# Tuning a nanobody against a DUF4890 protein

The target is a DUF4890 domain-containing protein from Bacteroidota.

Target sequence: MKKLILLIAIIGFSLNGVAQKKSDFEKRAKRSSNAIADKMNLKKERKTFLYEAILDKQKQNLARLKDQELTEDQKSEIYAETSRMMNEKLSEKFTQNEIQTINSLIREQQSQKRKGY

Starting nanobody, numbered sequentially along the chain: QVQLQESGGGLVQAGGSLRLSCAASGISVSSVDVAWYRQTPGKQRERIAIILPSGLTFYVDSVKGRFTISRDDAKNTMYLQMNSLIPEDTAVYYCNLLLLNSGSEPEFWGRGTQVTVSS

Folding the sequences together gives this model.
Amino acid sequence: MKKLILLIAIIGFSLNGVAQKKSDFEKRAKRSSNAIADKMNLKKERKTFLYEAILDKQKQNLARLKDQELTEDQKSEIYAETSRMMNEKLSEKFTQNEIQTINSLIREQQSQKRKGY
Amino acid sequence: QVQLQESGGGLVQAGGSLRLSCAASGISVSSVDVAWYRQTPGKQRERIAIILPSGLTFYVDSVKGRFTISRDDAKNTMYLQMNSLIPEDTAVYYCNLLLLNSGSEPEFWGRGTQVTVSS
Repeated sequence: MKKLILLIAIIGFSLNGVAQKKSDFEKRAKRSSNAIADKMNLKKERKTFLYEAILDKQKQNLARLKDQELTEDQKSEIYAETSRMMNEKLSEKFTQNEIQTINSLIREQQSQKRKGY
Repeated sequence: QVQLQESGGGLVQAGGSLRLSCAASGISVSSVDVAWYRQTPGKQRERIAIILPSGLTFYVDSVKGRFTISRDDAKNTMYLQMNSLIPEDTAVYYCNLLLLNSGSEPEFWGRGTQVTVSS
């Protein structure tokens, strides 16, 4: 059954894929920040800062979701908190309007990723 | 240099209470994820409670409602209040700090403190 095979694959990734997930997160953060920087015409310093903020968010989510069984509501609460922390970091170099734009672009990327992968 | 010093473990009767402490130096407990883990012989460490810098907390079902994780920013110390203890809570308890910034993922562990709950 497709659902059973998918569940087994997800469990396997959780146990054995920590190092691979870290490498994948760096590549995804770079692609995401590059695409956002292009659309917003960001210069090198702010592009690098954005990359670091996105990567930190992904690492925080990974660390907070491991080693404990969590409900879907608890996972959503963690994602929301990690996003709030990313926005706080971004406010050091970006305006609130720019942060809203960054977050909209990230949401668009996540929607397209689910369709294309 | 980050150092963690745990205290408060020991032997307690079922139904009793203990408060574990983990004093930190070299890092602010208010700026990191703070967690308590426990380990019984022959099993992997299990994270049983975590508190985020925002104050949000999460617990495994087996301790929810009985255990409370907290921190005192002024004393740079984290706590685990354990109430209504049962023999199944017998384990070595570890404090854990995780600093998540700058592309680094330093993780710090206490040495552990034994909690033994007698029936």

Every structure and binding effect described here is predicted by computation rather than measured.

## CDR3 and CDR2 along the target's helices

The first design combines L98->Y, G103->L and S104->A in the binder's CDR3. L98 rests on target A63, while the other two make no lasting contact. The predicted verdict is a large setback. No reliable pose emerges to single out a culprit, and the starting nanobody remains the current lead.

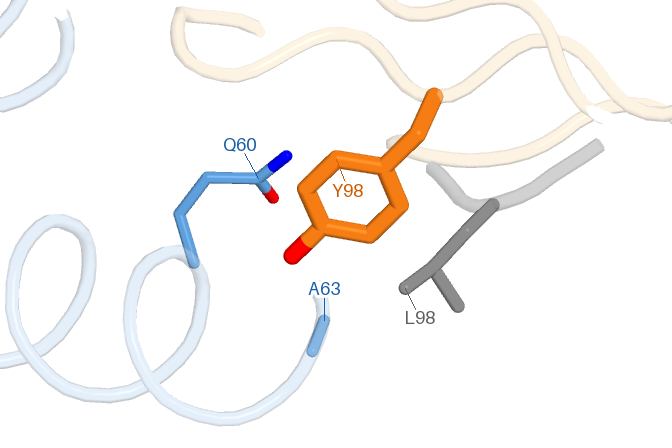
L98->Y beside target Q60 and A63, with the old side chain gray, the new one orange and target residues blue. Throughout, dashed lines are the polar contacts of just the one model drawn; the text counts only contacts that most of the models share.

Next come S54->E and N101->D. The serine hydrogen-bonds to target E81, and the asparagine grazes target D56. In this variant, predicted recognition is far poorer than in the current lead. The pose is uncertain, but both swaps would put an acid near an acid, so repulsion is plausible.

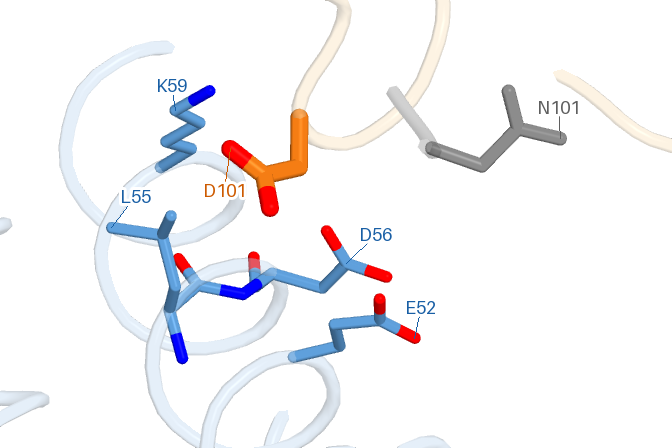
N101->D laid onto the earlier pose, near target D56 and K59.

Another design carries I50->F, S102->T and G103->D. I50 brushes target Q68, S102 brushes target D56, and G103 has no regular partner. With these introduced, computed affinity holds about steady, and the swaps are not kept. F50 packs against target R64 and Q68, but the pose shifts and binder Y37 and R47 lose their hydrogen bonds to target D67. Gain and loss may cancel.

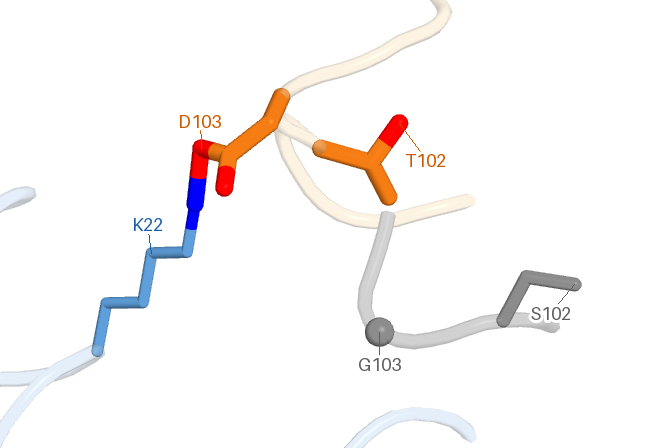
S102->T and G103->D near target K22, with the old binder laid onto the new pose.

## The packing against target I78, Q60 and R64

Binder F58 lies against target Q74, E77 and I78, and binder L100 against target Q60 and A63. With F58->Y and L100->V in place, plus S104->V at a free position, predicted binding falls steeply. There is no trustworthy pose, though an added hydroxyl and a shorter side chain could disturb both patches.

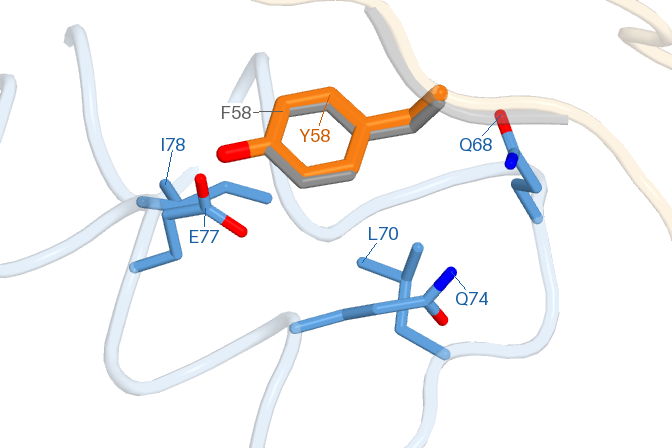
F58->Y laid onto the earlier pose, near target Q74, E77 and I78.

F58->D and L100->F alter the same patches, joined by S102->I at the edge of target D56. In summary, this is a large predicted setback. The binder cannot be placed with confidence; an aspartate beside target E77 and hydrophobic I78 is one suspect.

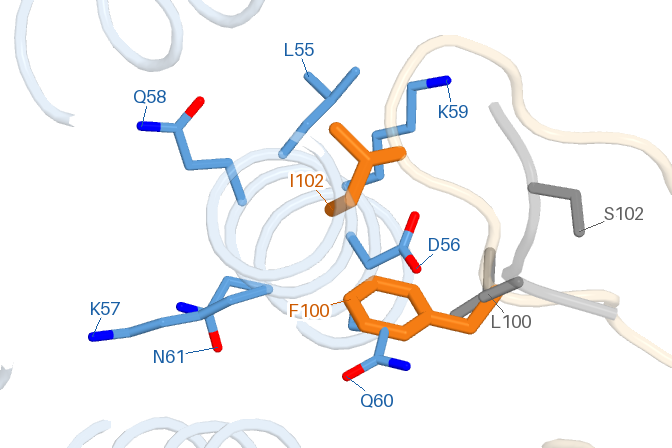
S102->I and L100->F laid onto the earlier pose, near target D56, K59 and Q60.

L98->I and L100->H replace the two leucines on target A63. Modelled recognition in this variant is about equal to that of the current lead, which stays. I98 still meets target A63, while H100 keeps only target Q60, suggesting some latitude in this patch.

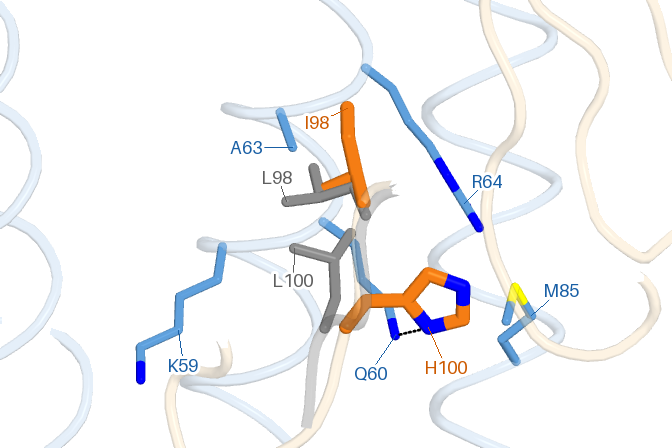
L98->I and L100->H beside target Q60 and A63.

Binder D33 forms a salt bridge with target R64. With D33->N introduced, along with L100->I over target Q60 and A63, expected affinity drops sharply. No dependable pose remains. Neutralizing the aspartate is a likely cause, although the isoleucine's different branching could contribute.

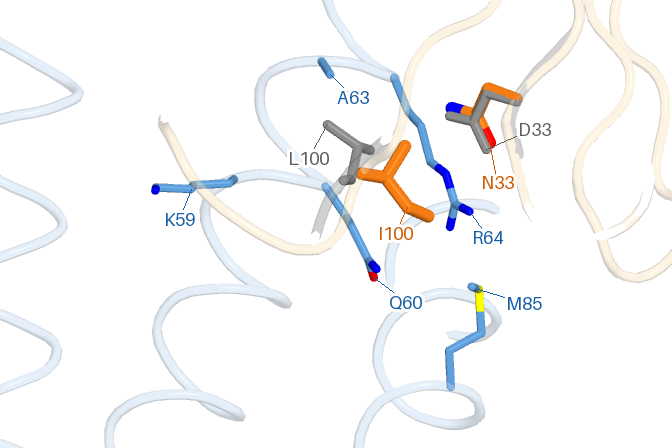
D33->N and L100->I laid onto the earlier pose, near target Q60, A63 and R64.

F58->M replaces the ring on target Q74, E77 and I78, while N101->S and S102->V change residues that skim target D56. With these in place, modelled binding falls. M58 reaches target L70 but gives up E77, and the CDR3 pair still touch only lightly. The shifted pose breaks the hydrogen bonds to target D67, perhaps without enough in return.

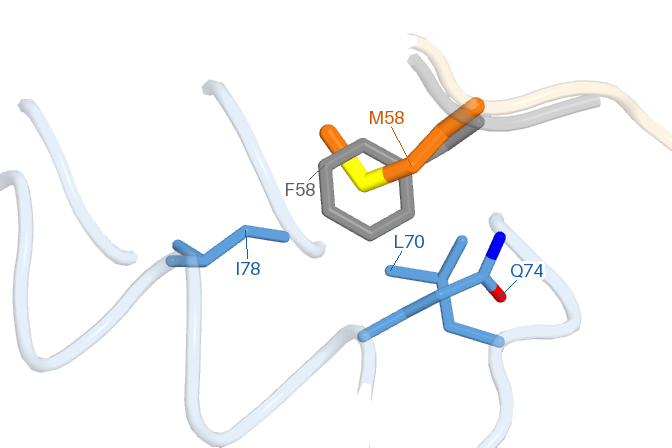
F58->M among target L70, Q74 and I78, with the old binder laid onto the new pose.

The next swaps are L52->Y, Y59->S and N101->R. L52 sits against target R64 and E81; Y59 grazes target Q68 and Q74, and N101 target D56. The prediction amounts to a large setback. No convincing pose is found, but tyrosine may be too bulky for the leucine's niche.

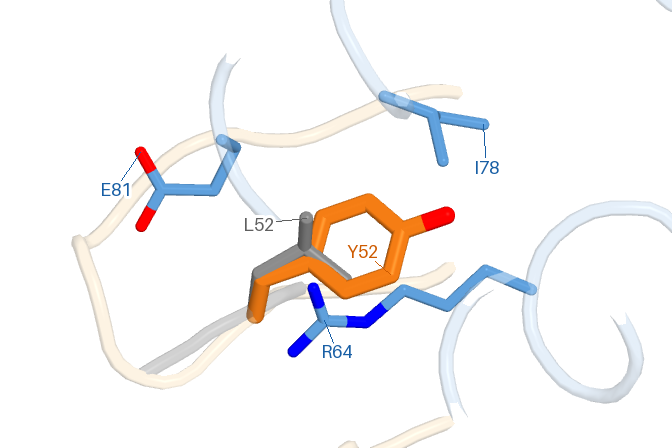
L52->Y laid onto the earlier pose, near target R64, I78 and E81.

F58->I, N101->G and E105->G remove the ring beside target I78, the amide near target D56 and a glutamate resting on target K59. Predicted recognition in this variant roughly matches the current lead, still the starting nanobody. I58 holds target Q74 and I78, and binder L100 gains target R64, possibly offsetting binder Y37's departure from target D67.

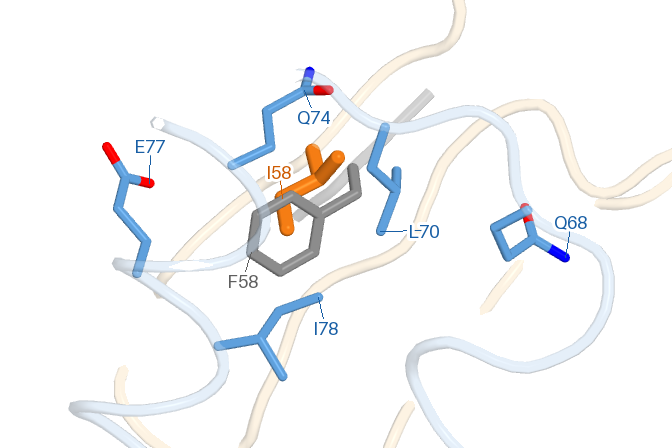
F58->I beside target Q74, E77 and I78.

Now L98->Y, over target A63, is paired with N101->K, near target D56. With these introduced, predicted affinity rises, and this becomes the current lead. Y98 spans target Q60 and A63, binder D33 gains a hydrogen bond to target Q60, and binder L100 adds target D56 and K59. K101 has no steady partner, so the ring looks the likelier contributor. Yet the first design also had Y98, so its neighbours evidently matter.

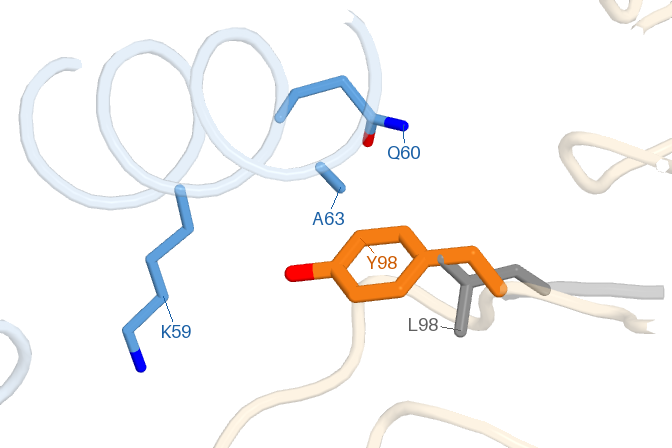
L98->Y beside target K59, Q60 and A63.

## CDR2 opposite target E77 and E81

S54->L and Y59->W replace the hydroxyl bonded to target E81 and the ring brushing target Q68 and Q74. With both in place, computed binding falls a long way. The binder adopts a different pose, with L54 on target E98 and T101. Both designs replacing S54 fare badly, hinting that its hydrogen bond matters.

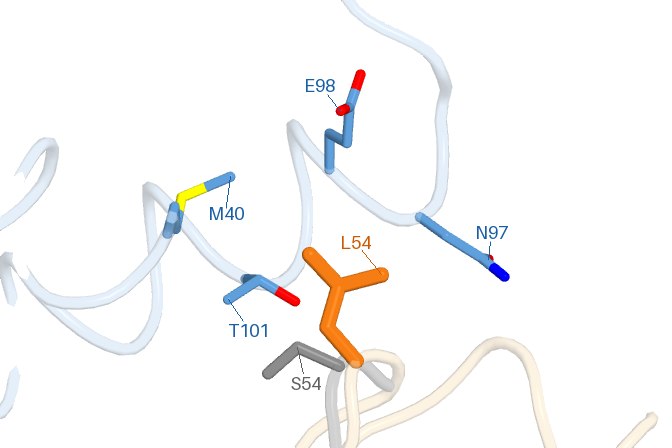
S54->L near target E98 and T101, with the old binder laid onto the new pose.

Then come L56->R, F58->V and S104->D. L56 lightly touches target E77 and E81, F58 covers target Q74, E77 and I78, and S104 is free. Taken together, they are a large predicted setback. Without a credible pose, contacts cannot explain it.

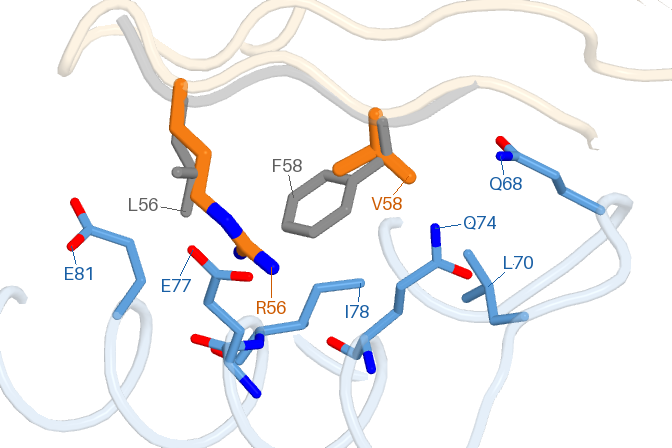
L56->R and F58->V laid onto the earlier pose, near target Q74, E77 and E81.

L56->R and F58->V appear again, now with Y98->L, which takes the ring off target Q60 and A63. In this variant, predicted recognition improves, making it the current lead. R56 forms a salt bridge with target E77 and leans on A80, while V58 meets target Q74 and E77. In the shifted pose, binder Y37 leaves target D67 and binder D33 loses its bond to target Q60. However, binder Y59 and D61 gain hydrogen bonds to target Q74, and binder S54 adds one to target E81. The CDR2 pair apparently depends on what occupies binder position 98, 104 or both.

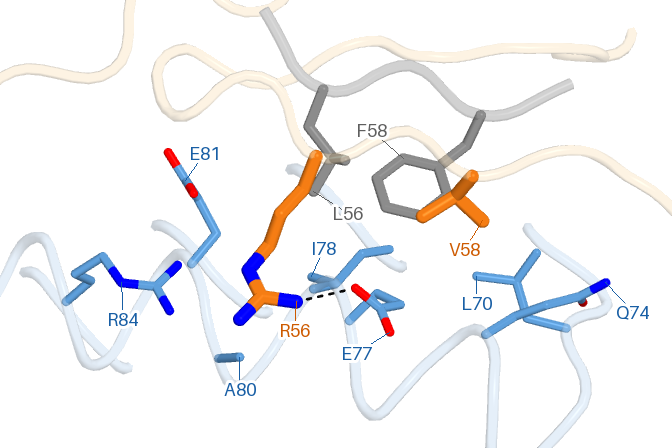
L56->R and F58->V beside target Q74, E77 and A80.

L52->Y and R56->L change the leucine nestled among target R64, I78 and E81 and the arginine paired with target E77. With these introduced, modelled affinity falls heavily. The binder relocates, putting Y52 against target L105 and E108, and L56 against target K39 and L105. Crowding at the original site and loss of the salt bridge may both contribute.

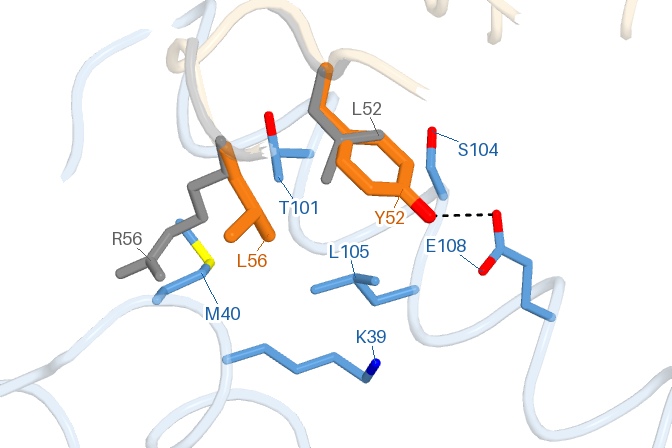
L52->Y and R56->L near target K39, L105 and E108, with the old binder laid onto the new pose.

## The flanks at target K59 and Q74

In CDR3, L99->D and S104->D replace residues with no lasting contact, and E105->G replaces one that now just grazes target K59 and A63. With these in place, predicted binding rises, and this design becomes the current lead. D104 forms a salt bridge with target K59, while D99 and G105 stay unengaged. Binder L100 and G103 gain backbone hydrogen bonds with target Q60, though binder S102 loses its bond to target D56. The acid is probably better placed at 104, and glycine may help the loop settle.

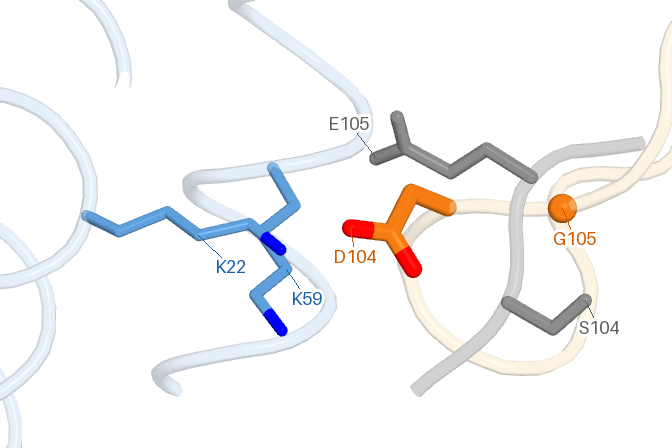
S104->D and E105->G near target K22 and K59, with the old binder laid onto the new pose.

R56->L, V58->L and K101->R alter the bridge to target E77, the packing on target Q74 and a faint contact with target D56, Q60 and M85. The predicted result is a setback, so the current lead stands. L56 rests on target E77, L58 on target Q74 and I78, and R101 is free. The pose shifts to regain target D67 but sheds hydrogen bonds to target E81, Q74 and Q60. With the salt bridge also gone, that seems a poor exchange.

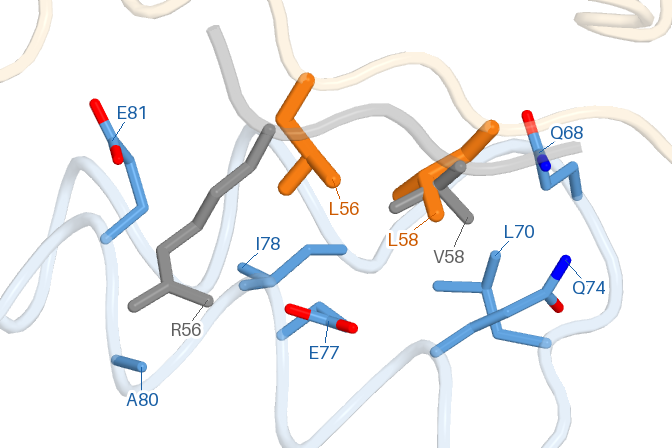
R56->L and V58->L beside target Q74, E77 and I78.

## The whole interface

The best design carries L56->R, F58->V, L99->D, N101->K, S104->D and E105->G. It is predicted to bind far better than the start, with a confidently modelled interface.

Final sequence: QVQLQESGGGLVQAGGSLRLSCAASGISVSSVDVAWYRQTPGKQRERIAIILPSGRTVYVDSVKGRFTISRDDAKNTMYLQMNSLIPEDTAVYYCNLLDLKSGDGPEFWGRGTQVTVSS

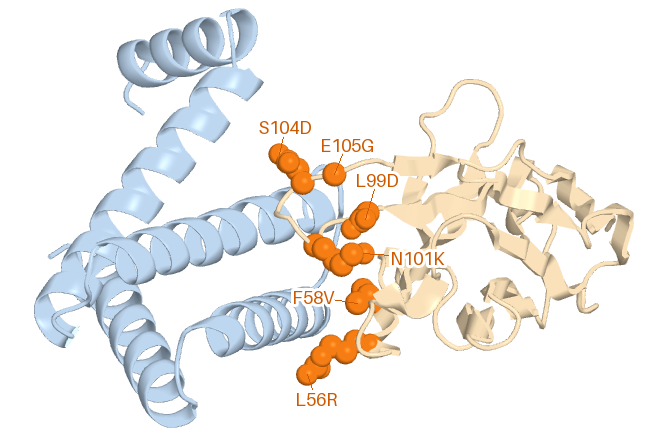
The final complex, with the target pale blue, the binder pale orange and side chains that differ from the start as orange spheres.

The predictions favor matched charges across the site: binder D33 against target R64, binder R56 against target E77, and binder D104 against target K59. Between them, they favor moderate aliphatic packing, with binder L52 on target R64 and E81, binder V58 on target Q74, and binder L100 on target Q60, A63 and R64. Hydrogen bonds complete the fit, from the binder's small S54 to target E81, its Y59 backbone and D61 to target Q74, and its CDR3 backbone to target Q60. Contact with target D67 appears dispensable.

The predictions argue against acids facing the target's acids, a bulky ring at binder position 52, and giving up binder D33, S54 or R56. Every swap came with others, so these preferences are inferences, and the same CDR2 swaps can fare very differently with a different CDR3.